# Mutating a minibinder against a bacterial methyltransferase type 12

The binder covered a patch of strands and loops on a bacterial methyltransferase type 12, formed mainly by the largely hydrophobic N-terminal segment and two neighbouring stretches of chain. All structures and outcomes here came from a structure prediction model, and none was tested experimentally.

Target sequence: MVACPLCFNLVNIDTLKGIDKKAYSYCNCCKLIFASIDDLLSLEDEKNRYLKHNNGIEYPGYVKFLNQAIEPVKELLLSNMECLDYGCGPKPTLSILLTQMGLICNDYDPIFFPDLPQKTYDFIFATECFEHFYYPKKELEIIKSHLKPNGYLVLMTTLWDDLENFSSWHYANDDTHVTFYHAETLKYISELFGFSILQIIDNRVIILQNANLG

Starting binder: MSFEERLKKFFFESFNDIKKQYKLSDNEGFLEFFEEYFGSVPKFSIEFEGKEEYFTYEELKKLFKEYIKES

Modelled complex:
């Protein structure tokens, strides 16, 4: 057995098969699905995979994709607010979009932009990055500590819905995707870290608000 | 082997798996990890030999202390 990297309940190894024919573990407590530790890419291989993506301000499809995280919170984004793009990747783009709206946005990525400022933010965006985090509890602890009271966390990650469909689910057809979240996983995260779930949009964009007591 | 001996062997293999999963290099680091992260879990549910089994943190900690002593 292994320990769930979110809730630390004991989990049977390799109880699911993905579309990639690799084995995955399922936590029946918090509904996290996660890859075998032996199937994780090296840091160098993971980095090379990210560098191949058509990411950047020059790609209209990518810009349209990131706007799915901005549009639901657009009326909450005030010009004096400070934002963090958590897991910005090799070509920061969300921060450019927010800057064009008159906001301040810092970029953080554990591989490409590893210097995280020692401050708190009004908004933290984590777009298409949580599925790459094998130790999501550690990442959520960092996010919580950098979020102001009543601040917002915007996650963008595609949620799994039905275990019977996992073996045909194309979101797992990427060897950099190592953790997969369910709506119940988001409820667990919210209870553990003192967030409120404000909205879940298209089973992909999750808007969370931090408690005023921290 | 008795049920108790099979269960102990299963947990010792699981503690080895967890040690690998979290890249823990020694028993002192693993003990600190175990107390920090498993201490907040009120009840563990596992499937063992086709049956669902339940353990408290204190029951798991007893098995973990035996693992540390024997490794």
């Amino acid at each position: 057995m292994v320990a769930c990297p979110l809730c630390f309940n004991l989990v049977n190894i390799d109880t699911l098969k993905g579309i990639d024919k690799k084995a995955y573990s399922y936590c029946n407590c918090c509904k996290l699905i996660f890859a075998s530790i032996d199937d994780l890419l090296s840091l160098e291989d993971e980095k090379n995979r990210y560098l191949k993506h058509n990411n950047g301000i020059e790609y209209p499809g990518y810009v349209k994709f990131l706007n799915q995280a901005i549009e639901p919170v657009k009326e909450l984004l005030l010009s004096n607010m400070e934002c963090l793009d958590y897991g910005c990747g090799p070509k920061p783009t969300l921060s450019i979009l927010l800057t064009q709206m008159g906001l301040i946005c810092n970029d953080y990525d554990p591989i490409f932009f590893p210097d995280l400022p020692q401050k708190t933010y009004d908004f933290i965006f984590a777009t298409e990055c949580f599925e790459h985090f094998y130790y999501p509890k550690k990442e959520l602890e960092i996010i919580k500590s950098h979020l102001k009271p009543n601040g917002y966390l915007v996650l963008m990650t595609t949620l799994w819905d039905d275990l019977e469909n996992f073996s045909s689910w194309h979101y797992a057809n990427d060897d950099t995707h190592v953790t997969f979240y369910h709506a119940e996983t988001l409820k667990y995260i919210s209870e553990l870290f003192g967030f409120s779930i404000l909205q879940i949009i298209d089973n992909r964009v999750i808007i969370l608000q931090n408690a005023n007591l921290g | 082997m008795s049920f108790e001996e099979r269960l102990k062997k299963f947990f010792f293999e699981s503690f080895n798996d967890i040690k690998k999963q979290y890249k823990l290099s020694d028993n002192e680091g693993f003990l600190e990890f175990f107390e920090e992260y498993f201490g907040s879990v009120p009840k563990f549910s596992i499937e063992f030999e086709g049956k669902e089994e339940y353990f408290t943190y204190e029951e798991l900690k007893k098995l973990f202390k035996e693992y540390i002593k024997e490794s």

The 71-residue binder met this surface with two helices, a loop and a strand. Each step mutated the reference, meaning the best binder so far, and was compared with it. Mutations were carried forward only when a variant became the new reference.

## Step 1

Glutamate was put in place of Ile46, a residue of the binder's first strand that lay against target Met1 and Leu10. The modelled interaction became far weaker, and the binder could not be placed reliably. A charge was probably costly between two hydrophobic side chains.

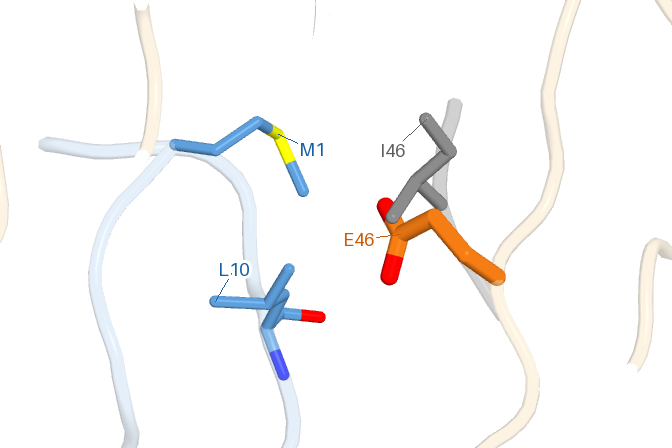
Glutamate in place of Ile46 near target Met1 and Leu10, with the old side chain gray, the new one orange and target residues blue. Each close-up shows one of several predicted models, with close polar atoms joined by dashes; only those that persist from model to model count as bonds in the text.

## Step 2

Serine went in place of Asp17, valine of Lys20, leucine of Phe38 and phenylalanine of Ile46. On the target, Asp17 had touched Met1 and Ile13, Lys20 Ile37 and Asp38, Phe38 Ala3 and Leu10, and Ile46 Met1 and Leu10. The set was predicted to be harmful. The salt bridge to target Asp38 vanished, as did several contacts with target Leu10, and either loss may have mattered.

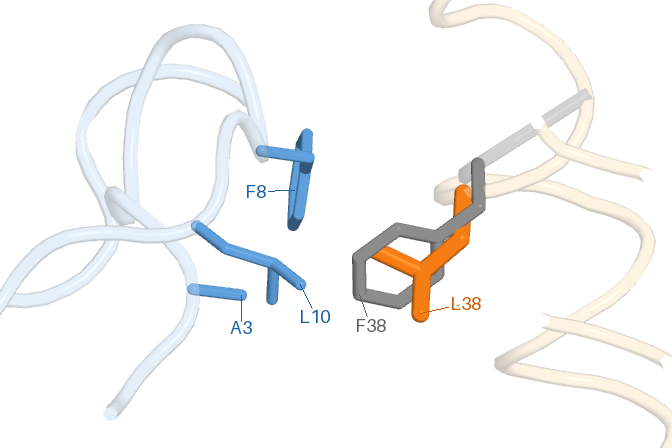
Leucine in place of Phe38, near target Ala3, Phe8 and Leu10.

## Step 3

This variant had tyrosine in place of Asp17, leucine of Tyr22, glutamate of Lys43 and asparagine of Ile46. Tyr22, on the first helix, had contacted target Ala3, Phe8 and Tyr135, while Lys43 grazed target Asn9. Predicted binding fell sharply. Tyr17 reached target Ile37, but Leu22 kept only target Phe8 and Asn46 made little contact, suggesting a net loss of hydrophobic packing.

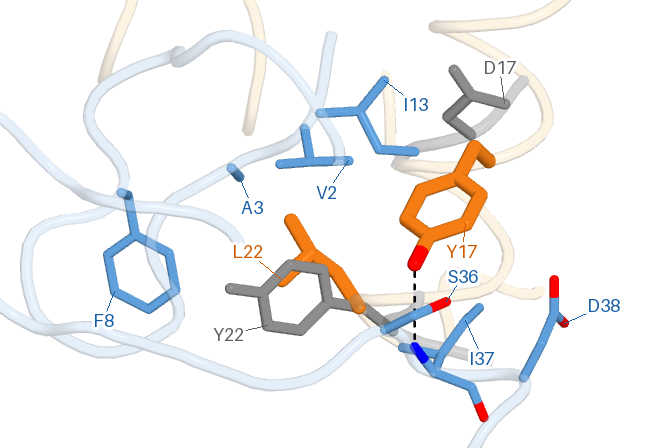
Tyrosine in place of Asp17 and leucine of Tyr22, near target Val2, Phe8 and Ile37.

## Step 4

Glutamate was tried in place of Phe10, phenylalanine of Tyr37, tyrosine of Phe44 and glutamine of Glu47. Their respective target partners had been Met1, Phe8 with Lys137, Leu10 and, faintly, Asn12. The modelled interaction got weaker. Tyr44 added target Asn9, perhaps too little to offset reduced contact with target Met1 and Lys137.

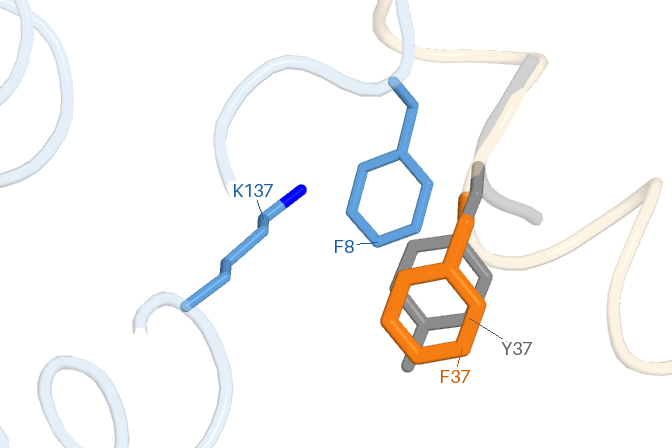
Phenylalanine in place of Tyr37, near target Phe8 and Lys137.

## Step 5

The mutations were glutamate in place of Ile18, leucine of Tyr37, methionine of Lys43 and phenylalanine of Ile46. Ile18, on the first helix, had rested on target Val2 and Ala3. Together they were predicted to be very harmful, leaving no dependable binding arrangement. Burying a charge at position 18 was one possible cause.

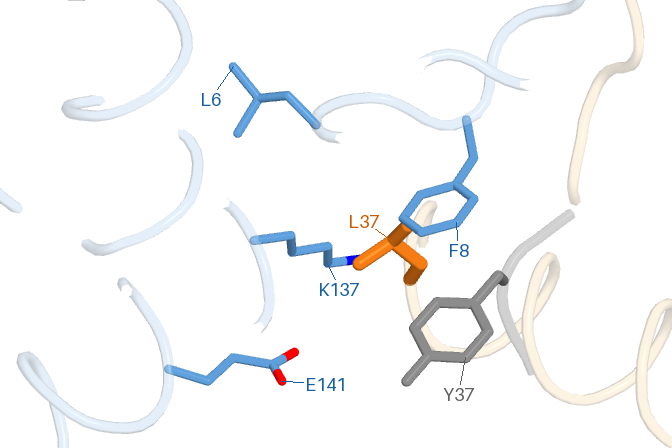
Leucine in place of Tyr37, overlaid on the reference pose near target Phe8 and Lys137.

## Step 6

Glutamine went in place of Ser14, histidine of Asp17, tryptophan of Tyr22 and methionine of Phe33. The first three original residues had hydrogen-bonded to the target backbone at Met1 or Ala3, and Phe33 had touched target Phe8. A much weaker modelled interaction resulted. The pose was too uncertain for contacts to explain why.

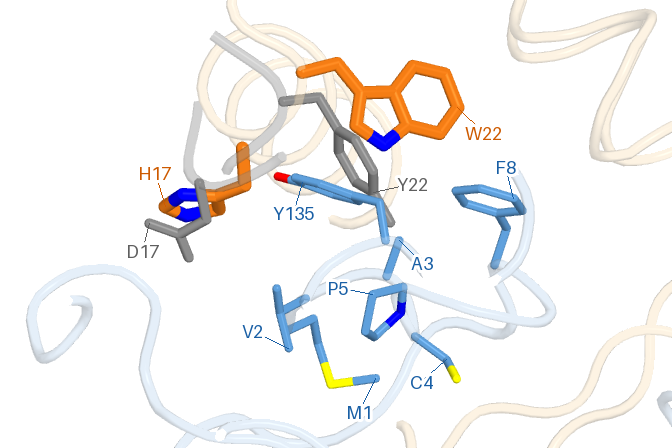
Tryptophan in place of Tyr22 and histidine of Asp17, near target Met1, Ala3 and Phe8.

## Step 7

Leucine alone was put in place of Phe33, which met target Phe8 from the second helix. The mutation was predicted to be harmful. Leu33 still reached that ring, but binder Phe38 lost target Ala3 and binder Val41 lost target Phe8. The larger phenylalanine may have held these neighbours in position.

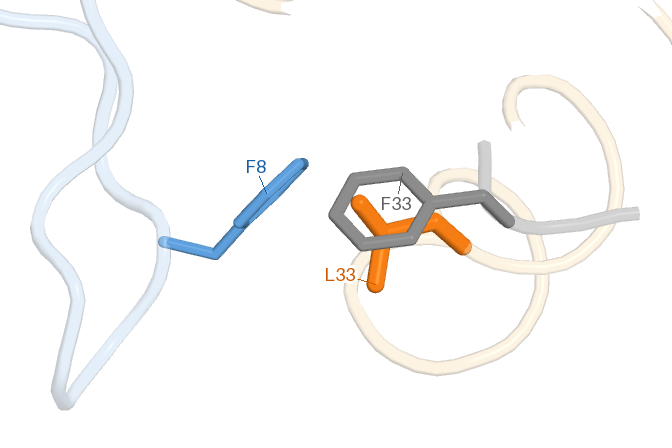
Leucine in place of Phe33, beside target Phe8.

## Step 8

This step combined threonine in place of Ser14, phenylalanine of Tyr22, isoleucine of Lys43 and asparagine of Phe44, the strand residue covering target Leu10. The modelled interaction weakened greatly. Thr14 lacked the hydrogen bond to target Met1, and Asn44 only brushed target Asn9. These losses may have outweighed the new contact between Phe22 and target Pro5.

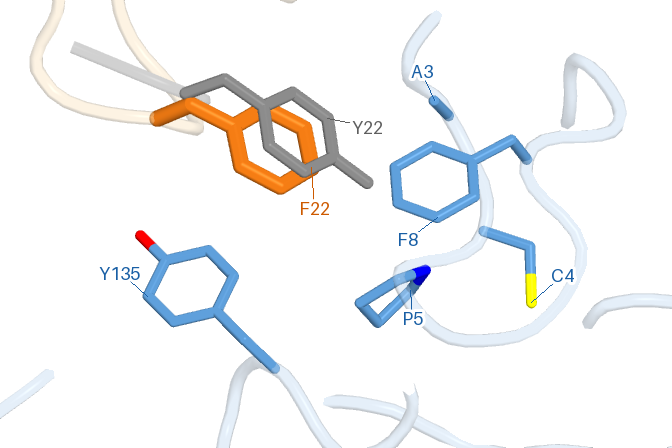
Phenylalanine in place of Tyr22, near target Ala3, Pro5, Phe8 and Tyr135.

## Step 9

Tryptophan was introduced in place of Tyr37, which lay on the second helix against target Phe8 and Lys137. It was predicted to do great harm. Trp37 kept only the first of those partners, and binder Phe33 lost target Phe8, so the bulkier ring probably crowded the site.

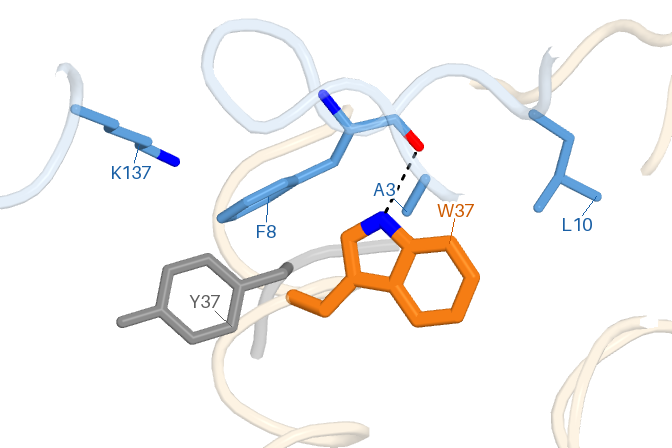
Tryptophan in place of Tyr37, near target Phe8 and Lys137.

## Step 10

Phenylalanine in place of Tyr22 was tested alone. The tyrosine had hydrogen-bonded to the backbone of target Ala3 and leaned on target Phe8 and Tyr135. The modelled interaction got stronger, and this variant became the reference. Phe22 nestled among target Ala3, Pro5, Phe8 and Tyr135, a mostly nonpolar pocket that apparently preferred a ring without a hydroxyl. The harm in step 8 therefore probably involved the accompanying mutations.

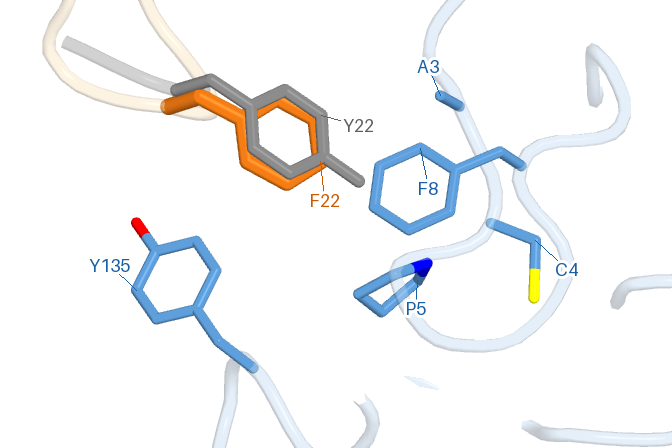
Phenylalanine in place of Tyr22, among target Ala3, Pro5, Phe8 and Tyr135.

## Step 11

Alanine went in place of Asp17, which had hydrogen-bonded to the backbone of target Met1 and touched target Ile13. Predicted binding stayed about the same, and the reference was kept. Ala17 scarcely reached the target, suggesting that the aspartate's contacts brought little net benefit.

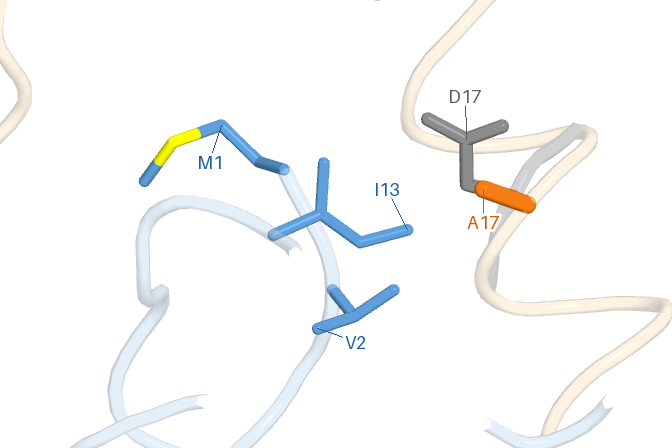
Alanine in place of Asp17, near target Met1, Val2 and Ile13.

## Step 12

Methionine was tried in place of Phe22, in the pocket of target Ala3, Pro5, Phe8 and Tyr135. This made the modelled interaction far weaker. Met22 missed target Ala3 and Pro5, probably because a flexible chain filled the space less well than a flat ring.

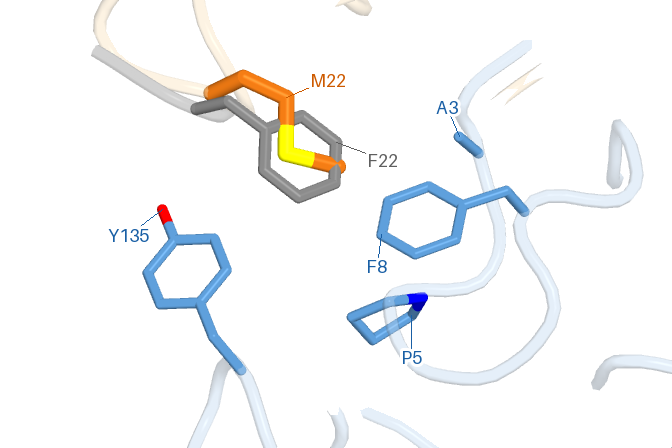
Methionine in place of Phe22, near target Ala3, Pro5, Phe8 and Tyr135.

## Step 13

Tryptophan in place of Lys23 was paired with arginine in place of Glu47. The old residues had only skimmed target Tyr135 and Asn12, respectively. The pair was predicted to be very harmful, and no trustworthy pose emerged. Such slight original contacts did not explain the result.

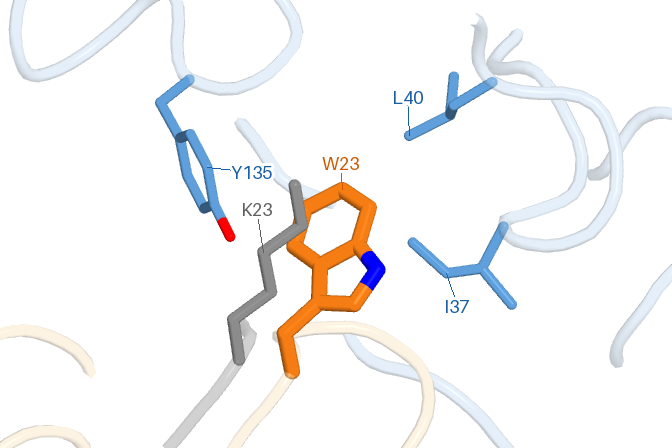
Tryptophan in place of Lys23, near target Ile37, Leu40 and Tyr135.

## Step 14

Valine was put in place of Ile46, beside target Met1 and Leu10. The mutation was predicted to be harmless but offered no clear gain, so it was not kept. Val46 retained both contacts, suggesting that a smaller branched hydrophobic residue sufficed.

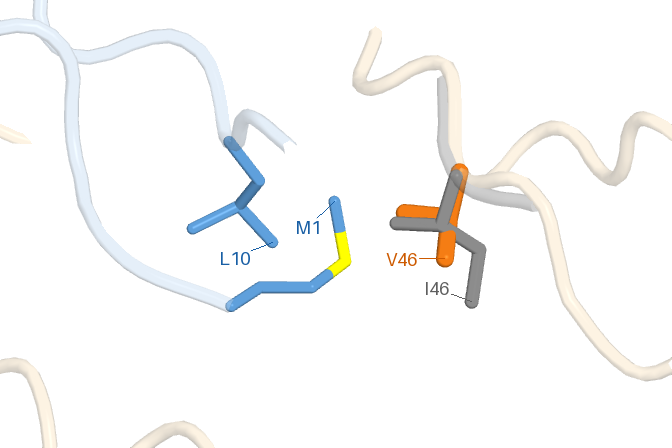
Valine in place of Ile46, beside target Met1 and Leu10.

## Step 15

Asparagine went in place of both Asp17, next to target Met1 and Ile13, and Tyr37, next to target Phe8 and Lys137. The modelled interaction strengthened, and both mutations entered the reference. Asn17 kept the backbone hydrogen bond, Asn37 still touched target Phe8, and binder Ile18 gained contact with target Ala3. Position 37 may have suited a smaller polar residue, although neither mutation was tested alone.

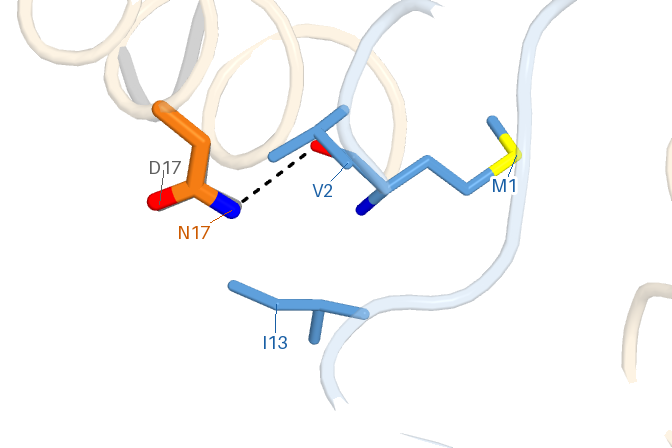
Asparagine in place of Asp17, near target Met1, Val2 and Ile13.

## Step 16

The variant carried threonine in place of Ser14, arginine of Lys23, glutamine of Phe44 and leucine of Phe55. Ser14 had bonded to target Met1, Lys23 grazed target Tyr135, Phe44 covered target Leu10, and Phe55 had no lasting target contact. The set was predicted to be helpful and became the reference.

Gln44 hydrogen-bonded to the backbone of target Phe8 and Leu10 while lying against target Asn9 and Leu10. Arg23 bonded to the backbone of target Leu41, Thr14 preserved the serine's contacts, and Leu55 stayed off the interface. Glutamine may have reached backbone groups that the shorter asparagine of step 8 could not, but its contribution was not isolated.

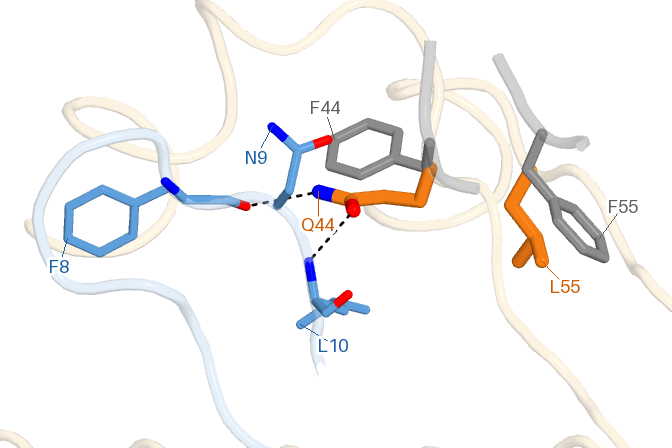
Glutamine in place of Phe44 and leucine of Phe55, with target Phe8, Asn9 and Leu10.

## Step 17

Isoleucine was put in place of Gln21 and tryptophan in place of Lys43. Gln21 had hydrogen-bonded to target Tyr134 and the backbone of target Ala3, whereas Lys43 hardly met target Asn9. Predicted binding dropped steeply. Ile21 still touched target Val2 and Ile37, and Trp43 remained peripheral, making the lost hydrogen bonds the likelier cause.

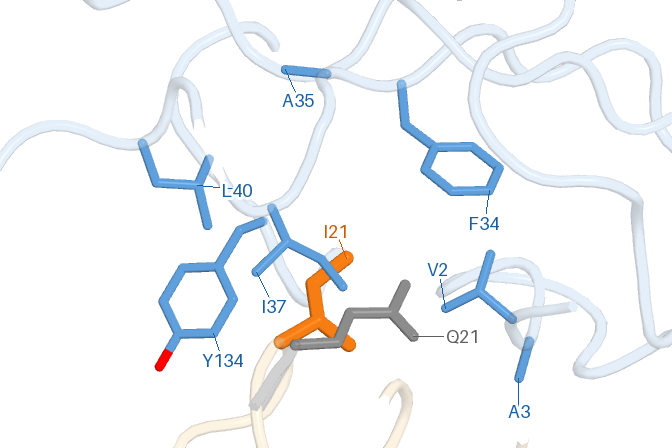
Isoleucine in place of Gln21, near target Val2, Ala3, Ile37 and Tyr134.

## Step 18

Histidine went in place of both Phe38, which covered target Ala3, Phe8 and Leu10, and Val41, a loop residue against target Phe8. The modelled interaction became much weaker. His41 bonded to the backbone of target Cys7 and Asn9, but His38 made little contact and binder Ile46 lost target Leu10. The new polar bonds apparently could not replace hydrophobic packing.

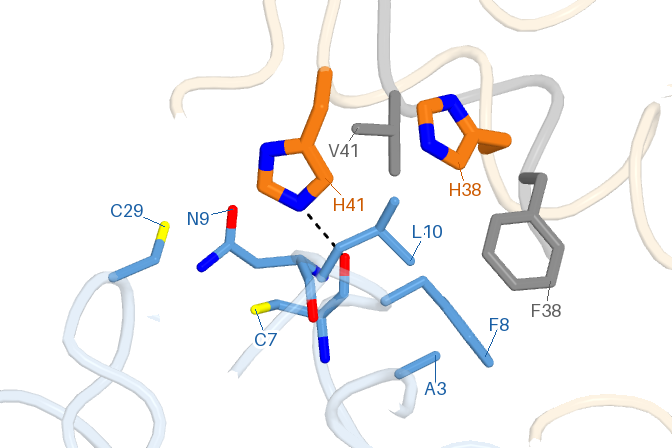
Histidine in place of Phe38 and Val41, near target Cys7, Phe8, Asn9 and Leu10.

## The final design and what the predictions favored

The best design came from step 16, with a modelled interaction far stronger than at the start. It carried Thr14, Asn17, Phe22, Arg23, Asn37, Gln44 and Leu55.

Final binder: MSFEERLKKFFFETFNNIKKQFRLSDNEGFLEFFEENFGSVPKQSIEFEGKEEYLTYEELKKLFKEYIKES

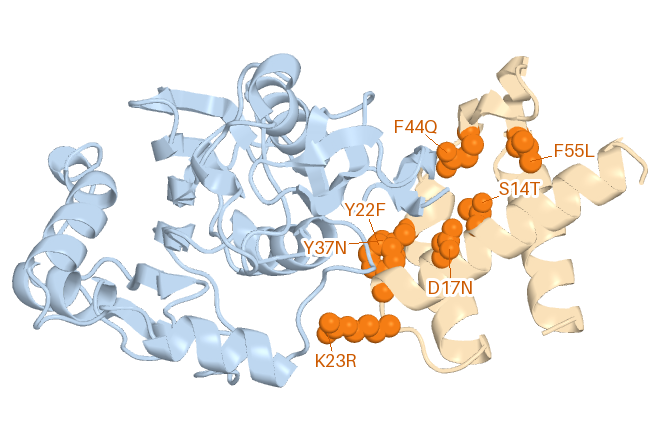
The final complex, with the target pale blue, the binder pale orange and side chains differing from the start as orange spheres.

The predictions favored hydrophobic cover around target Phe8 and Leu10. On the binder, that meant phenylalanine at 22 and 33, both supported by single mutations, isoleucine or valine at 46, and probably Phe38 and Val41. Combined mutations suggested surrounding this core with hydrogen-bonding side chains: glutamine at 21 and 44, serine or threonine at 14, arginine at 23, and asparagine at 37, which finally bonded to target Tyr135 and Lys137. Position 17 tolerated alanine.

The predictions argued against glutamate at 46, tryptophan at 37, methionine at 22 and leucine at 33. Less certainly, they also disfavored polar residues at 18 or 38 and giving up the hydrogen bonds of binder Gln21.